# Reading a nanobody interface on ribonuclease HII

The target is ribonuclease HII from Francisella tularensis subsp. mediasiatica, an enzyme that cleaves RNA in RNA–DNA hybrids. The site is an exposed β-strand and its flanking helices, and the binder is a 116-residue nanobody.

Target sequence: MIILGIDEAGRGPLSGPVVAAGVILDQDKIIDGLADSKKLTEKKRQSLYQQIITHAKAYTIVEINPQQIDELNILQATLKAMHQVANNLERQFDKVLVDGNKLPNWDYNSEAIVKGDSKIIEISAASILAKVHRDNICLEHDRLYPQYGFAKHKGYPTKEHLENIKKYGVLDIHRKSYKPVQVLLNE

Starting nanobody: QLQLVESGGGLVQAGGSMRLSCAASGTFRILEMGWHRQAPGKQRELVAKIIFGVTVYDDSVKGRFTISRDNTKNTVYLQMNSLKVEDTAVYYCAATLVDENGRKYWGQGTQVTVSS

Backbone model:
């Protein structure tokens, strides 16, 4: 049975895309450390990322940008991203396992797995791809807008992030439908 | 549509070096870029790929070839050192987009010929 694992990263941040990833693992190319759902160091996560893109049978990454999140809402944007992940890998899997408690509206043989990133190695691999990919996007945002602290807070609503939005303004990469951003737009 | 424009290629003696480049046109959100090669009578095979500076190499070129990417120009490079006759092939630039249905885009290919 060939399993596609799907997970997302970045539902909570005030900025940047939500990212979904899908991974199909190669049983002949074992990646050690995927089952460790506990605290991963950044270095370990990067090492696993490289192993996944090197050894996985297939993978895909989908981004839904802040404008689309504002038009849909974060739940529907996330489900749309996961749907596209499965469509990108159509006919390459027998079953799709999705992290969480909700599935997209699709005909795939599928199951939602609560805390699936700690239970299912395919979901763990997808979680790593989504997280590292999104973190890399945040590093690019930090280069473009160094005043906001994106490399550190990854777009999350920390005190630093909110203070910098107030000081320097709301950017095109901010999710304008999120209440903390709306409050600052109305000031 | 995404267009990939390759440059470089040609004839080089064994042990020599060559650099290929490939520029992607437009404002597309590119997930990965890379190089594949196809020797006469063989299947097109991965040579190297890169995502956000993380690189993957085929074992046959590891240590001799270096892939790099300039994200500001959407351009990927392949530095080929210590070339062998076995490296003779048509080299194709490849890219995949974020938010696509898994479609891979290809350049027209450039011939690399390594003479003994």
């Amino acid at each position: 049975m060939i399993i596609l694992g799907i997970d997302e990263a970045g539902r909570g941040p005030l900025s940047g895309p939500v990212v979904a990833a899908g991974v199909i693992l190669d049983q002949d190319k074992i990646i050690d450390g995927l089952a460790d759902s506990k605290k991963l160091t950044e270095k370990k996560r990067q090492s696993l990322y490289q192993q996944i893109i090197t050894h996985a049978k297939a993978y895909t990454i989908v981004e839904i940008n802040p404008q689309q999140i504002d038009e849909l809402n974060i739940l529907q944007a996330t489900l749309k991203a996961m749907h596209q992940v499965a469509n990108n890998l159509e006919r390459q899997f027998d079953k799709v396992l999705v992290d969480g408690n909700k599935l997209p509206n699709w005909d795939y043989n599928s199951e939602a797995i609560v805390k699936g990133d700690s239970k299912i190695i395919e979901i763990s691999a997808a979680s790593i791809l989504a997280k590292v990919h999104r973190d890399n996007i945040c590093l690019e945002h930090d280069r473009l807008y160094p005043q906001y602290g994106f490399a550190k807070h990854k777009g999350y609503p920390t005190k630093e992030h909110l203070e910098n939005i107030k000081k320097y303004g709301v950017l095109d990469i901010h999710r304008k439908s999120y209440k903390p951003v709306q409050v600052l737009l109305n000031e | 549509q995404l267009q990939l424009v390759e440059s470089g290629g040609g004839l080089v003696q064994a042990g020599g070096s060559m650099r290929l480049s490939c520029a992607a046109s437009g404002t597309f959100r590119i997930l990965e870029m890379g190089w594949h090669r196809q020797a006469p009578g063989k299947q097109r095979e991965l040579v190297a790929k890169i995502i956000f500076g993380v690189t993957v190499y085929d074992d046959s070129v590891k240590g001799r070839f270096t892939i790099s990417r300039d994200n500001t120009k959407n351009t990927v490079y392949l530095q080929m050192n210590s070339l062998k006759v076995e490296d003779t092939a048509v080299y194709y630039c490849a890219a995949t987009l974020v938010d696509e249905n898994g479609r891979k885009y290809w350049g027209q290919g450039t011939q690399v010929t390594v003479s003994s």

Numbering is sequential along each chain and follows no antibody scheme. Structures and outcomes alike are computed, with no experiment behind them.

In the starting model, the nanobody's CDR2 lies against target Y49, Q50, I53, T54 and Y59 and reaches the helix carrying H133, N136 and E140. CDR1 contacts the target strand, Y59 to E63, as well as E140. CDR3 meets the same strand and target N88. Each mutant is made from, and compared with, the incumbent, the best design so far.

## V54I

After V54I in CDR2, the modelled interface is plausibly less stable, so valine stays. Either side chain rests on target Y49, Q50 and I53. Binder E100 gains contacts with target K80 and Q84, but binder L31 leaves target I61, and binder I51 leaves target I53 and Y59. The extra methyl group may nudge the nanobody off that hydrophobic packing.

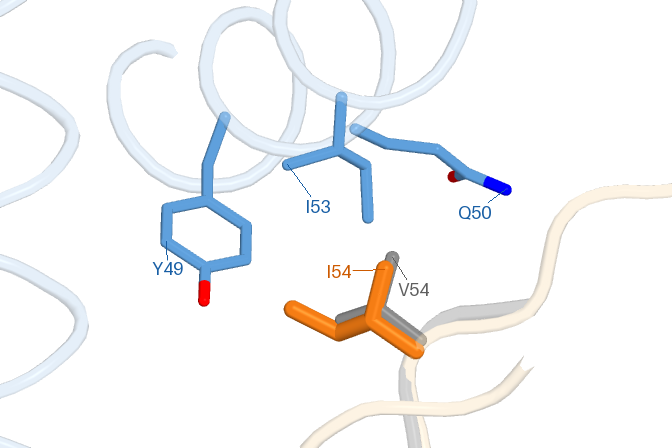
V54I beside target Y49, Q50 and I53, with the old side chain gray, the new one orange and target residues blue. Throughout, dashed lines are the polar contacts of just the one model drawn; some don't hold up in repeat predictions, and the text doesn't count them.

## F52Y

With F52Y in CDR2, the predicted hold on the target loosens. Phenylalanine lies against target H133, N136 and E140, whereas tyrosine trades E140 for I137. Binder R29 also loses its salt bridge to target E140. The added hydroxyl may be awkward to accommodate against this helix.

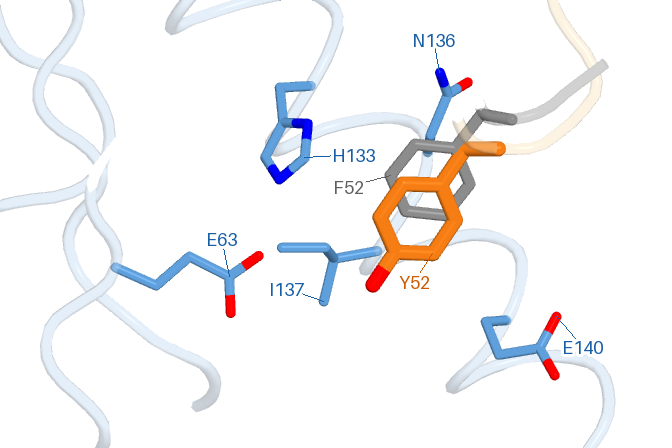
F52Y with target E63, H133, N136, I137 and E140.

## I51V

With I51V in CDR2, the nanobody is predicted to roughly match the incumbent, which keeps its place. The shorter valine still touches target I53 but no longer reaches Y59. CDR2 loses hydrogen bonds to target Q50 and I53, while CDR3 gains them with target E63 and Q68, perhaps offsetting the loss.

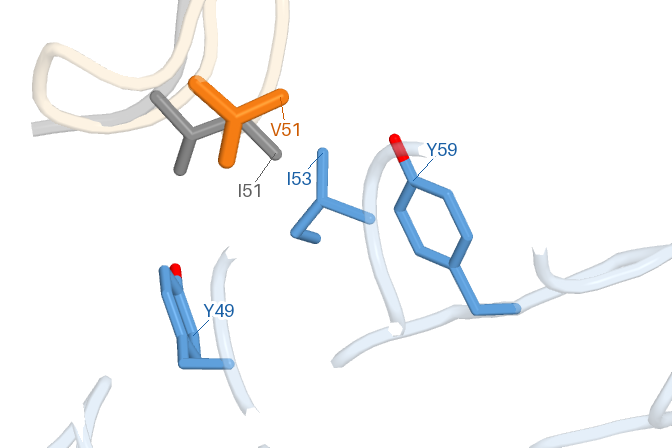
I51V with target Y49, I53 and Y59.

## F52T

The computed verdict on F52T is a severely impaired binder. The mutant cannot be placed reliably on the target, so there are no new contacts to interpret. A small, polar threonine presumably cannot cover the surface that phenylalanine occupies on target H133, N136 and E140.

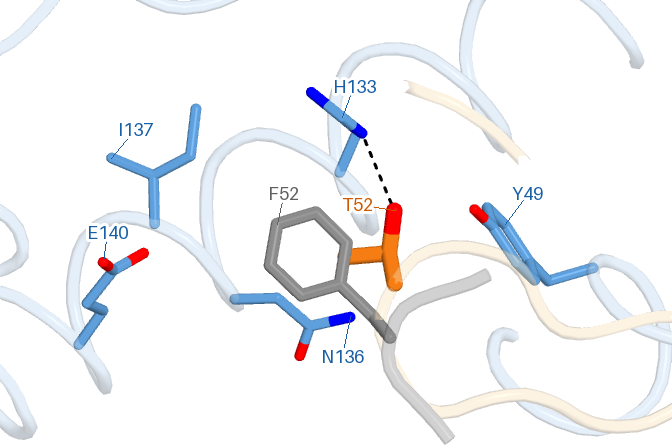
F52T with target Y49, H133, N136, I137 and E140.

## T55Y

For T55Y in CDR2, the prediction is worse binding. Threonine hydrogen-bonds to target Q50 through its backbone, and the tyrosine mutant has no trustworthy docking geometry. A bulky ring might disturb the local conformation, but the contacts do not establish a cause.

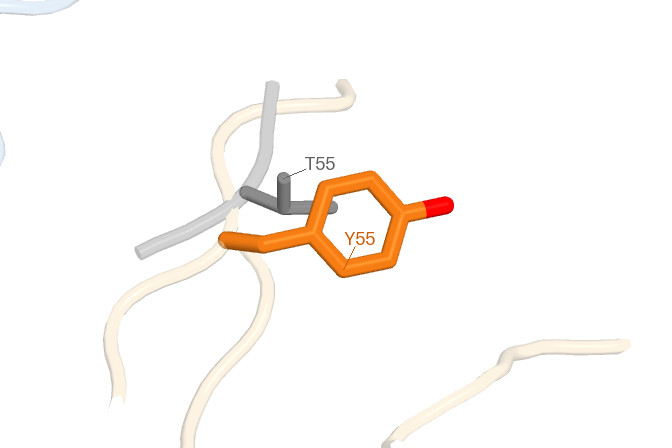
T55Y, with no target residue near enough to be drawn.

## N101S

After N101S in CDR3, the modelled interface is plausibly more stable, and this mutant becomes the incumbent. Asparagine offers only a backbone hydrogen bond to target N88. Serine instead sits against target T60, hydrogen-bonding to it and to the backbone of target I61. Its small size probably lets the loop approach the strand, outweighing the lost salt bridge between binder R29 and target E140.

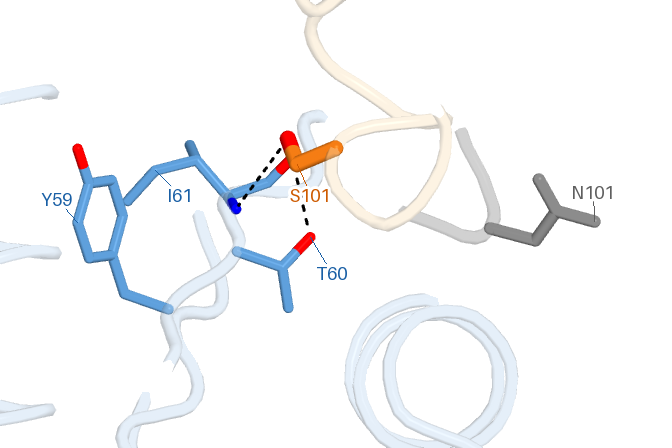
N101S with target Y59, T60 and I61, the old binder laid onto the new pose.

## E100K

With E100K in CDR3, the predicted hold is essentially unchanged, and glutamate stays. Glutamate only grazes target N88, while lysine lies against target Q84 and bonds to it through its own backbone. Binder R29 regains target E140, but binder D99 and S101 lose hydrogen bonds to the strand. Tolerance of a reversal suggests that the sign of this charge matters little.

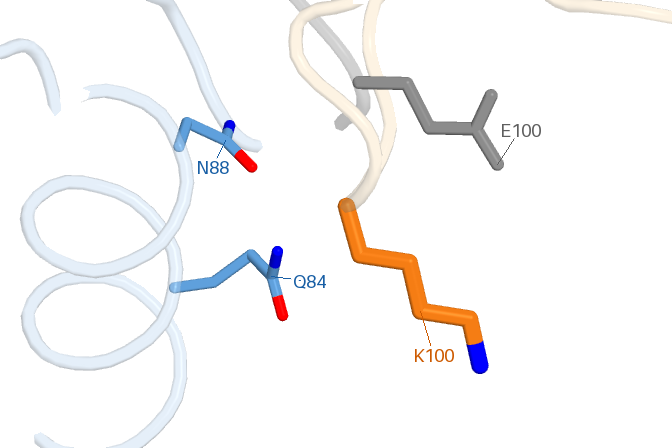
E100K with target Q84 and N88.

## G53E

With G53E in CDR2, the nanobody is predicted to outbind the incumbent, and the mutation is carried forward alongside N101S. Glycine has no consistent target contact, and glutamate merely brushes target R143. Charge attraction or a less flexible turn could help, but so faint a contact does not explain the gain.

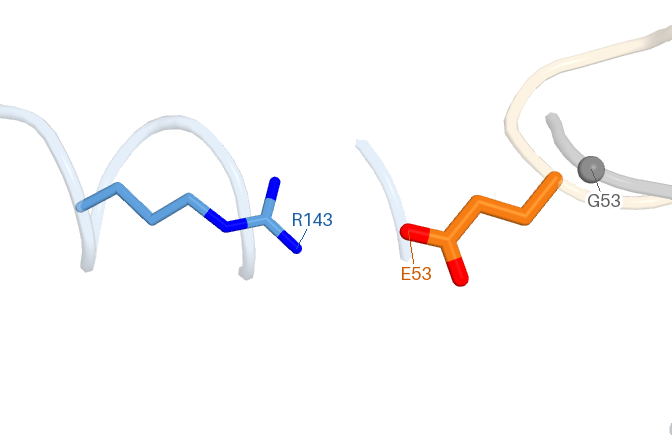
G53E with target R143.

## K49F

For K49F in CDR2, the computed verdict is a greatly weakened binder. Lysine hydrogen-bonds to target Y59 and the backbone of target I53. Phenylalanine touches that isoleucine but cannot donate hydrogen bonds. Binder I51 also loses target Y59, and binder V54 and V56 lose target I53. The lysine seems to hold the surrounding hydrophobic residues in register.

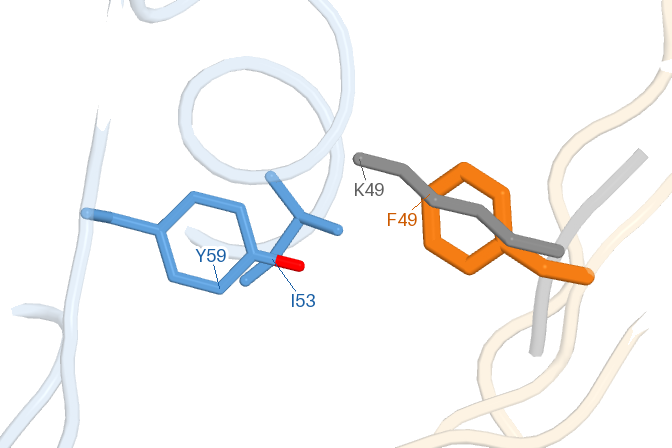
K49F with target I53 and Y59.

## E100L

E100L comes out worse in the prediction. Leucine replaces a glancing contact at target N88 with packing and a backbone hydrogen bond at Q84, while binder D99 loses its bonds to the backbone of target I61 and E63. Lysine makes a similar move without penalty, so the cost may lie in the lost bond to target I61 or in leucine's hydrophobicity on this polar surface.

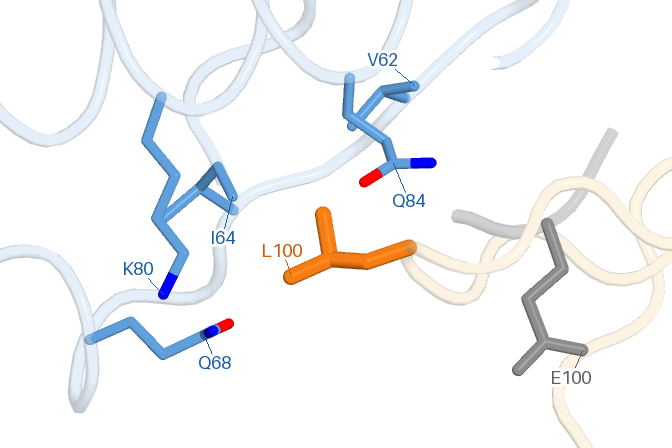
E100L with target V62, I64, Q68, K80 and Q84, the old binder laid onto the new pose.

## F52H

After F52H, the modelled interface is plausibly less stable. Histidine touches and hydrogen-bonds to target N136 but gives up H133 and E140, and CDR1 loses packing on target I61 and E63. Taken with tyrosine and threonine, this suggests that a broad, nonpolar ring suits the helix better than a polar group does.

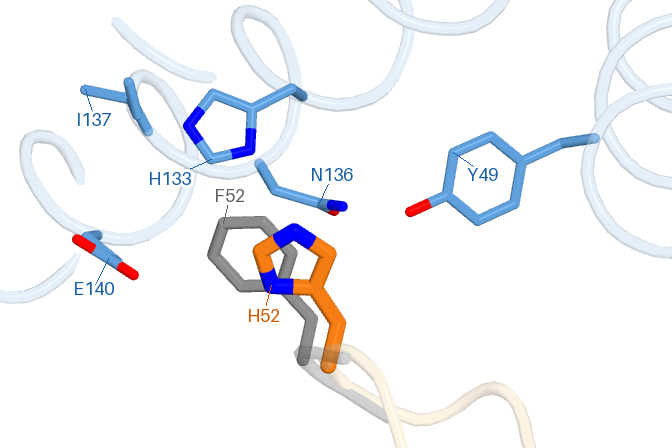
F52H with target Y49, H133, N136, I137 and E140.

## S101K

With S101K, the predicted hold loosens. Serine's close fit to target T60 is gone, and lysine lies on target N88 with its charge near target R91. Binder I51 and V54 lose some packing too. Extra length and repulsion between positive charges are both likely contributors.

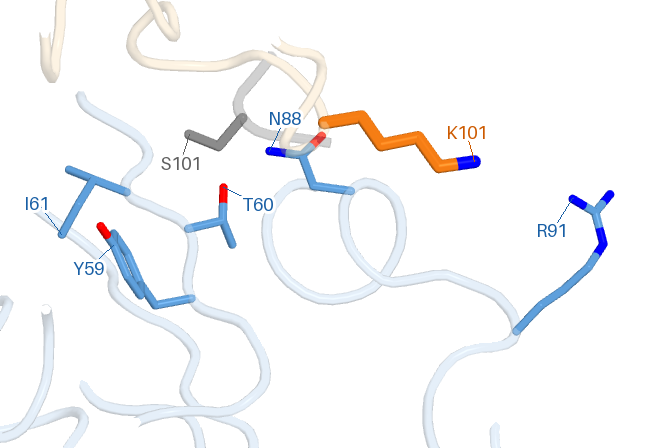
S101K with target Y59, T60, I61, N88 and R91.

## D99N

With D99N in CDR3, the nanobody is expected to outbind the incumbent and replaces it. Asparagine keeps aspartate's hydrogen bonds to the backbone of target I61 and E63 and adds packing on V62. The backbone bond to target N88 passes to binder E100, which also bonds to target T60. Removing a negative charge near target E63 may let the loop settle more comfortably along the strand.

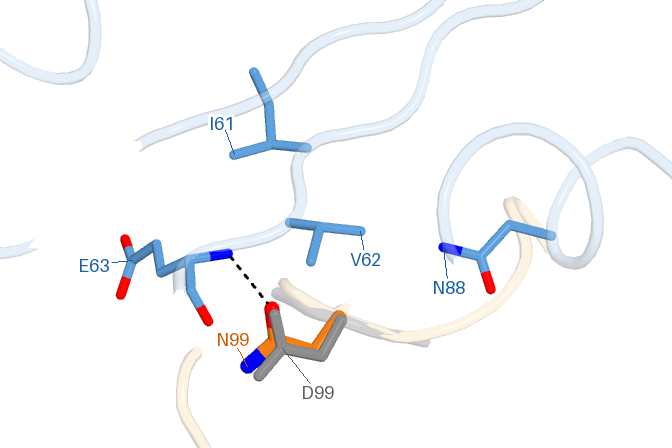
D99N with target I61, V62, E63 and N88.

## E100Y

The computed verdict on E100Y is an impaired binder. Glutamate's backbone hydrogen-bonds to target T60 and N88, whereas tyrosine only skims Q84 and N88. Contacts regained by binder R29 and S101 apparently do not compensate. As with leucine, a bulky, largely hydrophobic side chain seems to unsettle the loop's backbone bonding.

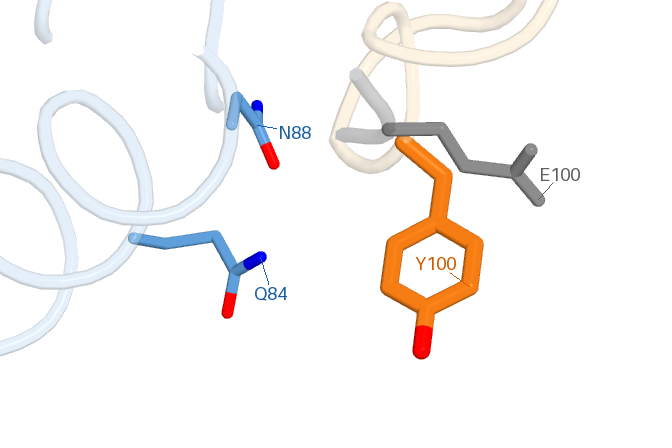
E100Y with target Q84 and N88.

## N99S

For N99S, the prediction is far worse binding, so asparagine stays. Serine gives up asparagine's contacts with target I61, V62 and E63 for a backbone hydrogen bond to target Q84. Binder I51, V54 and V98 also lose some of their original packing. Serine is probably too short to secure this part of CDR3 to the strand.

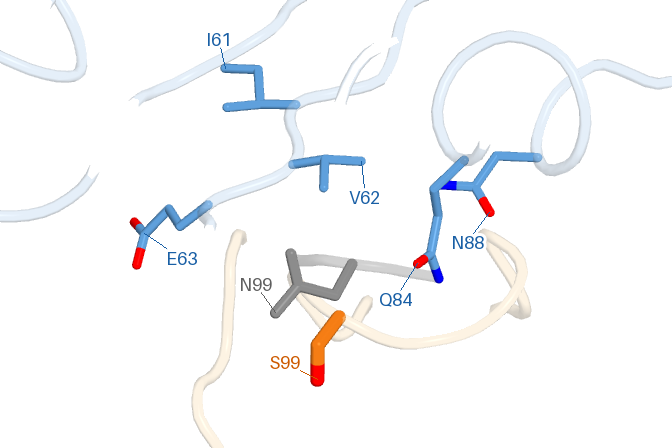
N99S with target I61, V62, E63, Q84 and N88.

## G53E, D99N and N101S together

The best design of the series carries G53E, D99N and N101S. It is predicted to bind far better than the starting nanobody, and its interface is modelled with confidence.

Final nanobody: QLQLVESGGGLVQAGGSMRLSCAASGTFRILEMGWHRQAPGKQRELVAKIIFEVTVYDDSVKGRFTISRDNTKNTVYLQMNSLKVEDTAVYYCAATLVNESGRKYWGQGTQVTVSS

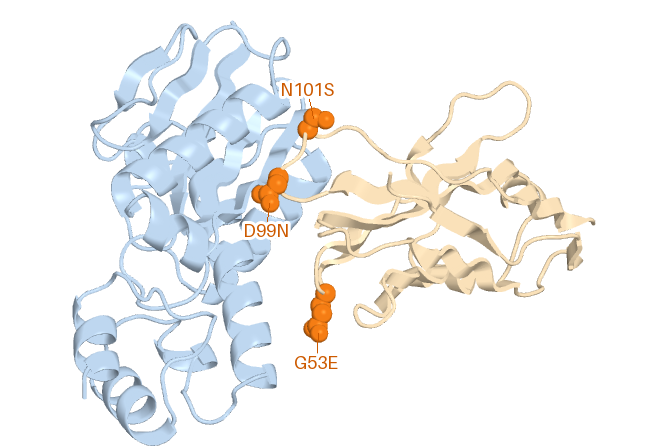
The whole final complex, with the target pale blue, the binder pale orange and the side chains of G53E, D99N and N101S as orange spheres.

In CDR2, the predictions favor nonpolar packing around a polar anchor. Binder F52 covers target H133, N136 and E140, while binder I51, V54 and V56 gather around target I53. Binder K49 supplies hydrogen bonds to target Y59 and the I53 backbone. Valine is tolerated at binder position 51, and glutamate is preferred to glycine at 53 for uncertain reasons.

In CDR3, they favor a close fit to the target strand, with a neutral amide at binder position 99 and a small serine at 101. Position 100 contributes through its backbone and, at least alongside binder D99, accepts a flexible side chain of either charge. Binder R29, L31, E32 and V98 also contact the strand, but their preferences are untested.

On the binder, the predictions argue against polar replacements for F52, an aromatic ring at 49, added bulk at 54 or 55, serine at 99, large hydrophobic residues at 100, and a long positive side chain at 101, near target R91.